Client: The target is an HPt domain-containing protein from Bdellovibrio: MTLTEKIRKYCPELVSAGFNLTELEEMMDGRFLGDFTIFAAAAGIFLESYEAQLNDIRSAIISEDRKKIYAAAHKFKGAIANFHDSSVADTVERIEMGSSDWDRQKFEAQYGVLVKQTKDFVKQLNQLVDSFGRIQELA

The starting binder is a nanobody: QVQLQESGGGLVQAGGSLRLSCAASGNITSNLIMGWYRQAPGKEREFVAGILRSYTGYADSVKGRFTISRDNAKNTVYLQMNSLKPEDTAVYYCAARQLGSSDTYWGQGTQVTVSS

A model of the two together, with the target as the first chain:
């Protein structure tokens, strides 16, 4: 039984929530060895660290250090890229690329968007962890 | 930029044991996912076991018989294979993926043959 089939059978609420099942299957197979325990471990690493990474971006913006802004944004972009597709990746990439010429006000506006989008992403990630945990128990 | 070197394959009688090793080198972070796949003749490559930090996952067909472990000081992953069966006969491949990277790295493979 494929991941897509397992989701439709055991966790159809992921379809209702708007997750792309093909993308989730590609994420699991390509990034986490197709294994729910490995996925949950990687998700846990992100959930423990994302607030600190967001704070690093904020601190870099406050310091007006363009190299620090680039490095902090690049690190967060890498962390997000492990998981399902999201608007967070686009926003953090814009901050990363803007590090060469944006002013502080523009960085702060985009940081606000990033924080809001990251909260939504974290809710989605927690939903995946919970749903995959149920699949692992029921299958 | 990660290189993987497997070792420890060979011929073993059914019921026997074998230990595979996979040494990782190159540009490695602490968040490296490592694992084992296997491919028998005429079959698709299939997942066997994986490890991220201290967390481990196994295919159902090997649970209770195989154990994956990691020596972080050596960046080396081991697959202890006990109670081997003829159906475990395959080329075993080490795989690695760093969190934050899109690349998957593969070793050259090591042959495991379990005779009845």
């Amino acid at each position: 039984m494929t991941l897509t089939e397992k989701i439709r059978k055991y966790c159809p609420e992921l379809v209702s929530a708007g997750f792309n099942l093909t993308e989730l299957e590609e994420m699991m197979d390509g990034r986490f060895l197709g294994d729910f325990t490995i996925f949950a471990a990687a998700a846990g690493i992100f959930l423990e660290s994302y607030e600190a990474q967001l704070n690093d971006i904020r601190s870099a913006i406050i310091s007006e250090d363009r190299k620090k802004i680039y490095a902090a944004a690049h690190k967060f972009k890498g962390a997000i890229a492990n998981f399902h597709d999201s608007s967070v990746a686009d926003t953090v990439e814009r901050i990363e690329m803007g590090s060469s010429d944006w002013d502080r006000q523009k960085f702060e506006a985009q940081y606000g968007v990033l924080v809001k989008q990251t909260k939504d992403f974290v809710k989605q990630l927690n939903q995946l962890v919970d749903s995959f945990g149920r699949i692992q128990e029921l299958a | 930029q990660v290189q993987l070197q497997e070792s420890g394959g060979g011929l073993v009688q059914a019921g026997g044991s074998l230990r595979l090793s996979c040494a990782a080198s190159g540009n490695i972070t602490s968040n490296l996912i490592m694992g084992w796949y296997r491919q028998a003749p005429g079959k698709e490559r299939e997942f066997v076991a994986g490890i991220l930090r201290s967390y481990t996952g196994y295919a159902d067909s090997v649970k209770g018989r195989f154990t994956i472990s990691r020596d972080n000081a050596k960046n080396t992953v081991y697959l202890q294979m006990n109670s081997l069966k003829p159906e475990d006969t395959a080329v075993y491949y080490c795989a690695a993926r760093q969190l934050g990277s899109s690349d998957t790295y593969w070793g050259q493979g090591t042959q495991v043959t379990v005779s009845s």

Numbering each chain sequentially, without an antibody scheme, how does the nanobody sit?

Consultant: Every structure and binding outcome here is computed, not measured. The binder's Ile33, in CDR1, rests against target Phe32, Leu33 and Ile38. Framework Tyr37 and Phe47 also meet that leucine, with Phe47 reaching target Asp35. In CDR2, Leu52 covers target Ile38, Ala41, Ala42 and Ile45, flanked by Arg53 and Tyr55. In CDR3, Arg97 lies against target Gly30 and Arg31, Leu99 meets target Ala42 and Asn82, and the Gly100 backbone hydrogen-bonds to that asparagine.

Client: The first trial puts lysine in place of binder Thr104, which has no lasting target contact. What would you expect?

Consultant: Stronger binding, probably. Lys104 grazes target Asp29 and Gly30, while binder Arg97 gains hydrogen bonds to target Asn82 and the Arg31 backbone. A positive charge near the aspartate may help settle CDR3. The edit is kept.

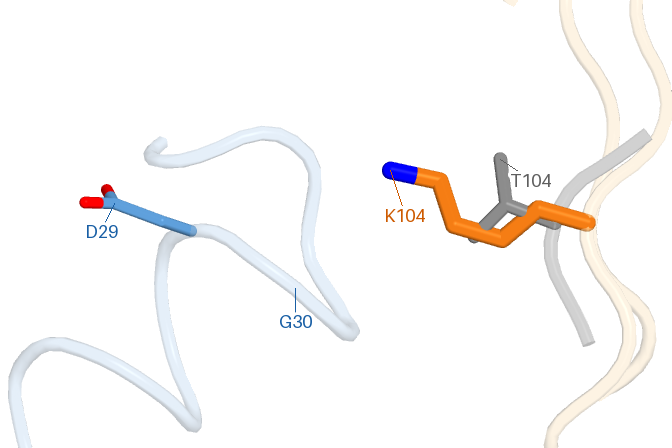
Lysine in place of Thr104 near target Asp29 and Gly30, with the old side chain gray, the new one orange and target residues blue. In every panel, a dashed line is a polar contact in that particular model; a bond that most other predictions lack is treated as absent in the text.

Client: Binder Gly57, in CDR2, brushes target Asp35, Thr37 and Ile38. Would serine in its place improve on the best design so far?

Consultant: No, a large setback is predicted, with no reliable bound arrangement. Even a small side chain may be awkward in this version of the binder, though the contacts don't establish why.

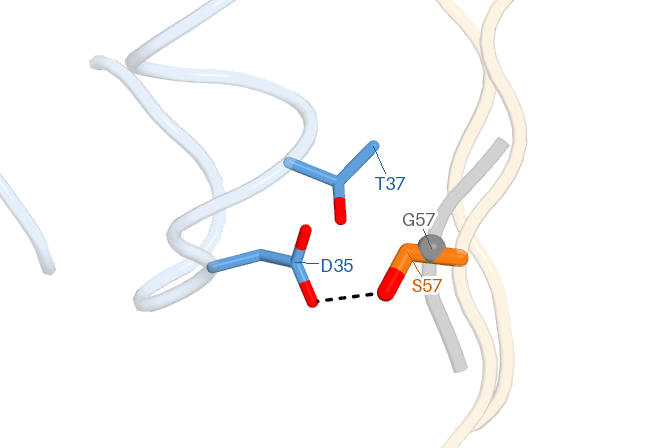
Serine in place of Gly57, with target Asp35 and Thr37.

Client: Binder Ser102 makes no consistent contact. Might proline in its place bind more poorly?

Consultant: No, it is predicted to bind better, and Pro102 carries forward. It has no consistent contact either, so contacts don't explain the gain. Proline restricts the backbone and may favor a useful CDR3 shape.

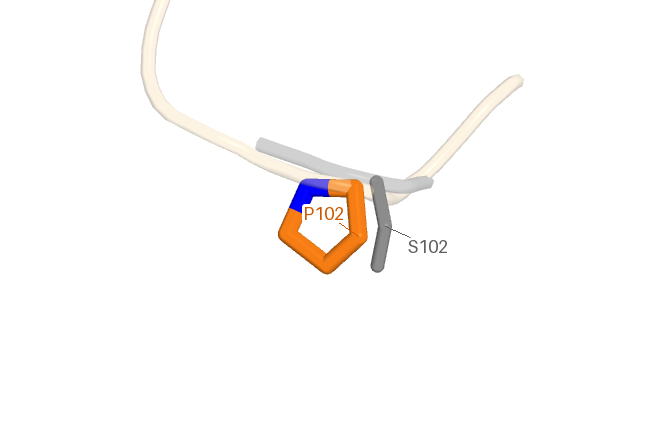
Proline in place of Ser102, with no target residue near enough to draw.

Client: What about leucine in place of binder Gly50, a CDR2 residue that lightly touches target Leu33 and Ile38?

Consultant: Expect much weaker binding. No convincing complex emerges. The absence of a side chain probably leaves room for those hydrophobic target residues, which leucine would crowd.

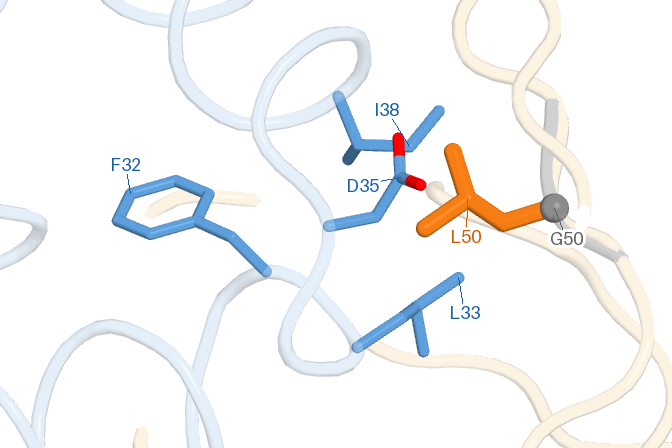
Leucine in place of Gly50, overlaid on the earlier pose beside target Phe32, Leu33, Asp35 and Ile38.

Client: Would arginine in place of binder Gly57, which skims target Asp35, Thr37 and Ile38, be an improvement?

Consultant: No, the prediction is far worse, and the binder's placement becomes uncertain. Arginine could in principle pair with the aspartate, but it may be too bulky for this close approach.

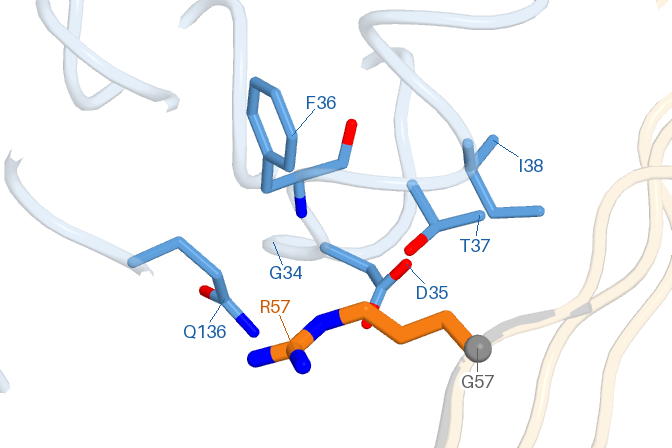
Arginine in place of Gly57, overlaid on the earlier pose near target Asp35, Thr37 and Ile38.

Client: Might aspartate in place of binder Gly50, beside target Leu33 and Ile38, weaken binding?

Consultant: Yes, far poorer binding is expected, with no dependable pose. Burying a charge against hydrocarbon is costly, but since leucine also fares badly, lack of room is the likelier shared cause.

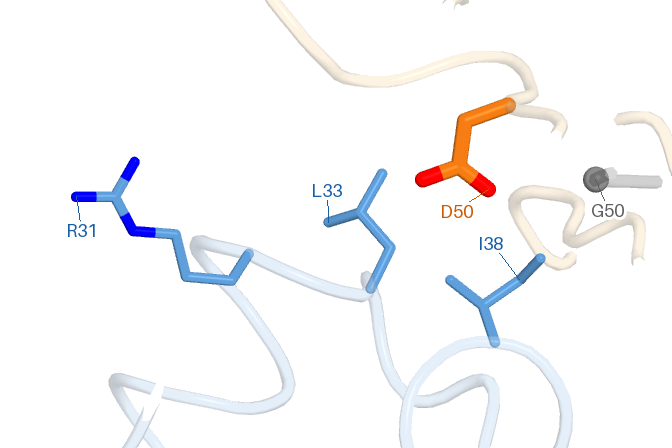
Aspartate in place of Gly50, with target Arg31, Leu33 and Ile38.

Client: Binder Leu99 sits against target Ala42 and Asn82. What would you expect from glycine in its place?

Consultant: Much weaker binding, likely. The binder no longer docks convincingly. Glycine removes a side chain that probably fits this patch closely, and it may loosen the loop too.

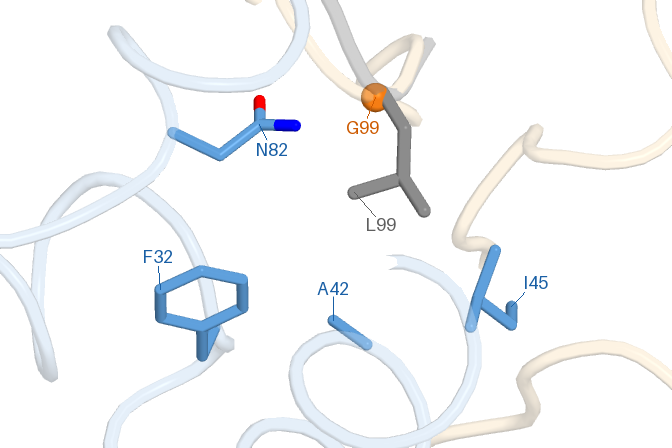
Glycine in place of Leu99, overlaid on the earlier pose with target Phe32, Ala42, Ile45 and Asn82.

Client: Binder Leu52 now lies on target Ala41, Ala42 and Ile45. Would tyrosine in its place help?

Consultant: No, a large predicted setback, without a trustworthy pose. The alanines offer a shallow nonpolar surface on the helix, which may accommodate leucine but not a long ring with a polar tip.

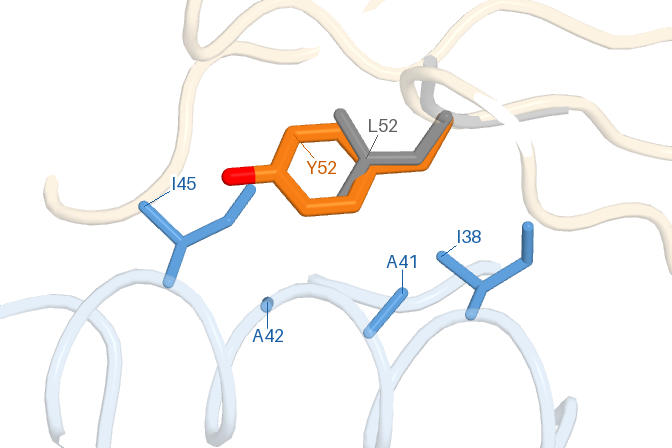
Tyrosine in place of Leu52, overlaid on the earlier pose with target Ile38, Ala41, Ala42 and Ile45.

Client: The next trial gives the binder leucine in place of Gly35, methionine in place of Leu52, glycine in place of Arg53 and arginine in place of Tyr58. Gly35 grazes target Leu33, Leu52 covers that same helix patch, Arg53 leans on target Ile45, and Tyr58 brushes target Asp35. Might this bind more poorly?

Consultant: Yes, far more poorly by prediction, and no clear complex forms. Crowding near target Leu33 or lost packing on the helix could contribute, but no single edit can be blamed.

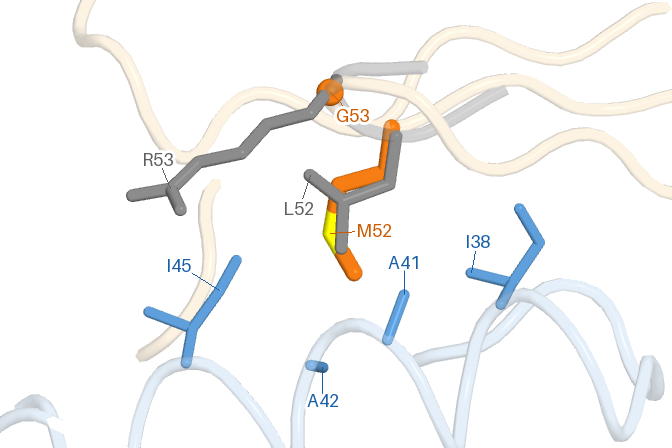
Methionine in place of Leu52 and glycine in place of Arg53, overlaid on the earlier pose with target Ile38, Ala41, Ala42 and Ile45.

Client: What if the only edit is phenylalanine in place of binder Arg53, which contacts target Ile45?

Consultant: Expect much weaker binding, with the pose left uncertain. A ring beside isoleucine sounds reasonable, but arginine may supply a flexible stem for packing while its charged tip stays in water.

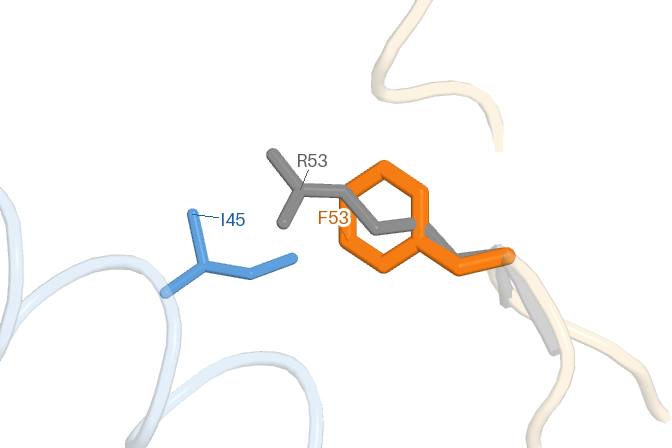
Phenylalanine in place of Arg53, overlaid on the earlier pose with target Ile45.

Client: Would isoleucine in place of binder Leu99, against target Ala42 and Asn82, improve our design?

Consultant: No, it is another large computed setback, with no reliable placement. Isoleucine is just as large but branches nearer the backbone. Together with the glycine trial, this suggests that leucine's particular shape matters.

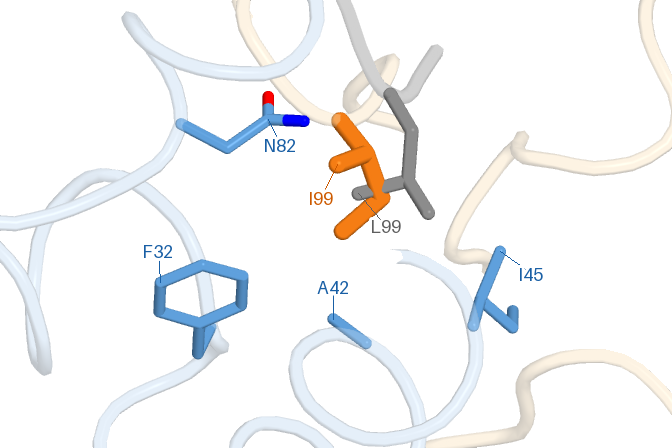
Isoleucine in place of Leu99, overlaid on the earlier pose with target Phe32, Ala42, Ile45 and Asn82.

Client: Binder Ile33 nestles among target Phe32, Leu33 and Ile38. Might lysine in its place hurt?

Consultant: Yes, far poorer binding is expected, and no credible pose remains. Lysine would probably bury an unpaired charge in a hydrophobic cluster. The best design so far still carries only Pro102 and Lys104 as edits.

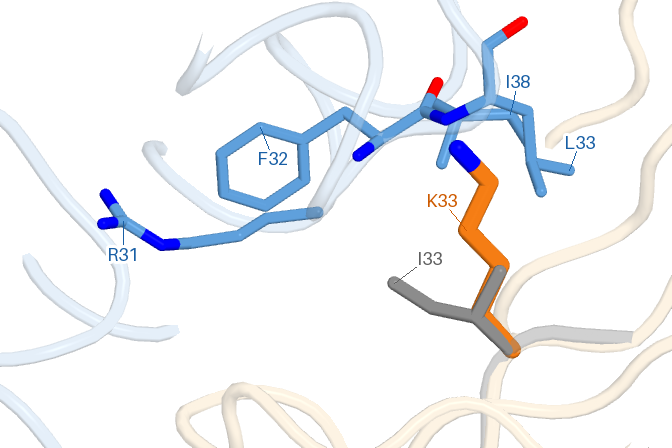
Lysine in place of Ile33, overlaid on the earlier pose with target Arg31, Phe32, Leu33 and Ile38.

Client: Binder Arg97 hydrogen-bonds to target Asn82 and lies against target Arg31, their positive charges close together. What would you expect from valine in its place?

Consultant: Much stronger binding, probably, and the edit is kept. Val97 gives up the Asn82 bond but still rests on target Arg31, which gains hydrogen bonds to the backbones of binder Gln98, Ser101 and Pro102. Removing the repulsion plausibly lets CDR3 close around that arginine.

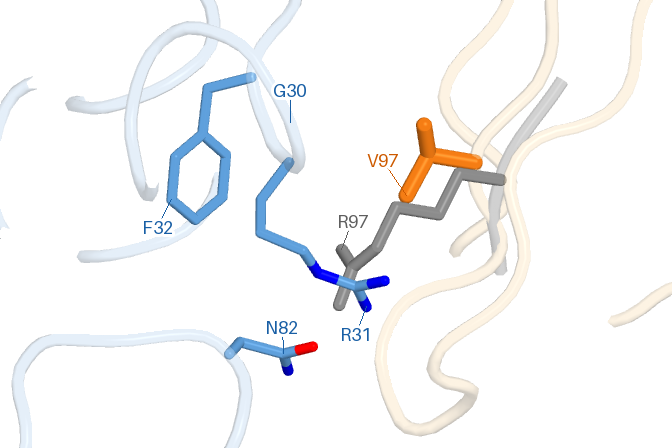
Valine in place of Arg97, with target Gly30, Arg31, Phe32 and Asn82.

Client: Now the binder takes threonine in place of Tyr55, serine in place of Gly57, glutamate in place of Ser101 and glycine in place of Asp103. Tyr55 rests on target Ala41, and Gly57 skims target Asp35, Thr37 and Ile38. Ser101 bonds through its backbone to target Arg31, which Asp103 only grazes. Would this beat the best design so far?

Consultant: Yes, an improvement is predicted, and all four carry forward. Thr55 keeps the Ala41 contact, while Ser57 hydrogen-bonds to target Asp35 and sits against Thr37. The Glu101 and Gly103 backbones bond to target Arg31, though binder Pro102 loses its bond.

Ser57 fares badly as a lone edit in the earlier design, so context evidently matters. The smaller Thr55 might let CDR2 adjust, but Val97 and Pro102 are also new since then, and this trial can't single out a cause.

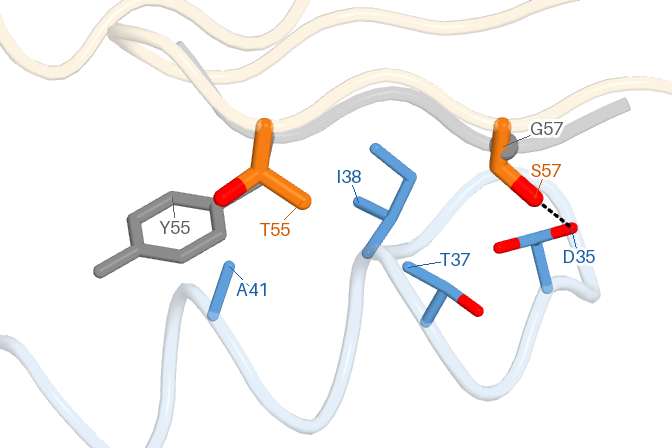
Serine in place of Gly57 and threonine in place of Tyr55, with target Asp35, Thr37, Ile38 and Ala41.

Client: Next the binder takes aspartate in place of Gly35, methionine in place of Leu52, isoleucine in place of Arg53 and arginine in place of Gly103. Gly35 brushes target Leu33, Leu52 covers target Ala41, Ala42 and Ile45, Arg53 meets that isoleucine, and the Gly103 backbone bonds to target Arg31. Might binding suffer?

Consultant: Yes, a large loss is expected, with no settled pose. A charge beside target Leu33, disturbed helix packing or renewed repulsion with target Arg31 could each contribute. Met52 appears in both unfavorable combinations but never alone, so its own effect is unknown.

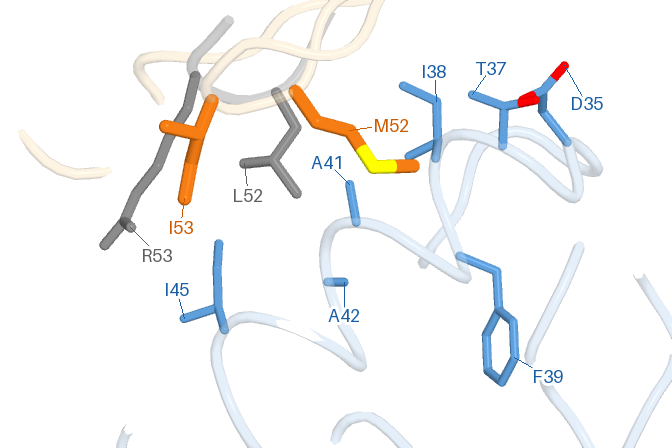
Methionine in place of Leu52 and isoleucine in place of Arg53, overlaid on the earlier pose near target Ile38, Ala41, Ala42 and Ile45.

Client: What would you expect from serine in place of binder Glu101, whose backbone bonds to target Arg31?

Consultant: Expect roughly unchanged binding. Serine makes the same backbone bond, suggesting that glutamate's charge adds little to the earlier gain. Glu101 stays.

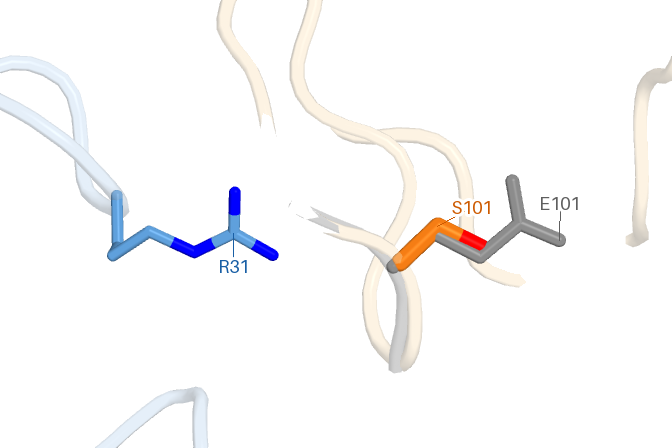
Serine in place of Glu101, with target Arg31.

Client: Which design comes out best overall?

Consultant: The one carrying Thr55, Ser57, Val97, Glu101, Pro102, Gly103 and Lys104: QVQLQESGGGLVQAGGSLRLSCAASGNITSNLIMGWYRQAPGKEREFVAGILRSTTSYADSVKGRFTISRDNAKNTVYLQMNSLKPEDTAVYYCAAVQLGEPGKYWGQGTQVTVSS

It is predicted to bind far better than the start, with a confidently modelled interface. There, binder Lys104 hydrogen-bonds to the backbone of target Asp29, and binder Asn31 rests against target Ile45.

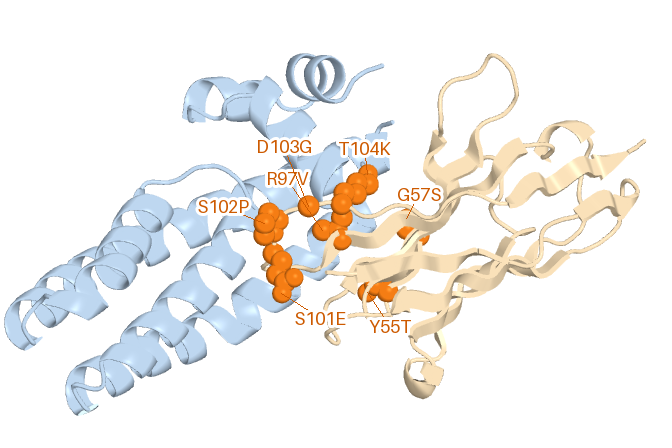
The whole final complex, with the target pale blue, the binder pale orange and side chains that differ from the start as orange spheres.

Client: So what does this target want from a binder?

Consultant: The predictions favor closely fitted nonpolar contacts: binder Ile33, Tyr37 and Phe47 around target Leu33, binder Leu52 and Arg53 on the helix bearing Ile45, and binder Leu99 against target Ala42 and Asn82. They also favor a small neutral side chain at binder position 97, with the CDR3 backbone free to bond to target Arg31 and Asn82. Pro102 and Lys104 help that loop, and position 101 accepts serine or glutamate. Binder Ser57 can engage target Asp35, but is favored only alongside other edits.

In the binder, they argue against bulk at positions 50 and 57, lysine at 33, aromatic rings at 52 or 53, removing or reshaping the leucine at 99, and a positive charge pressed against target Arg31.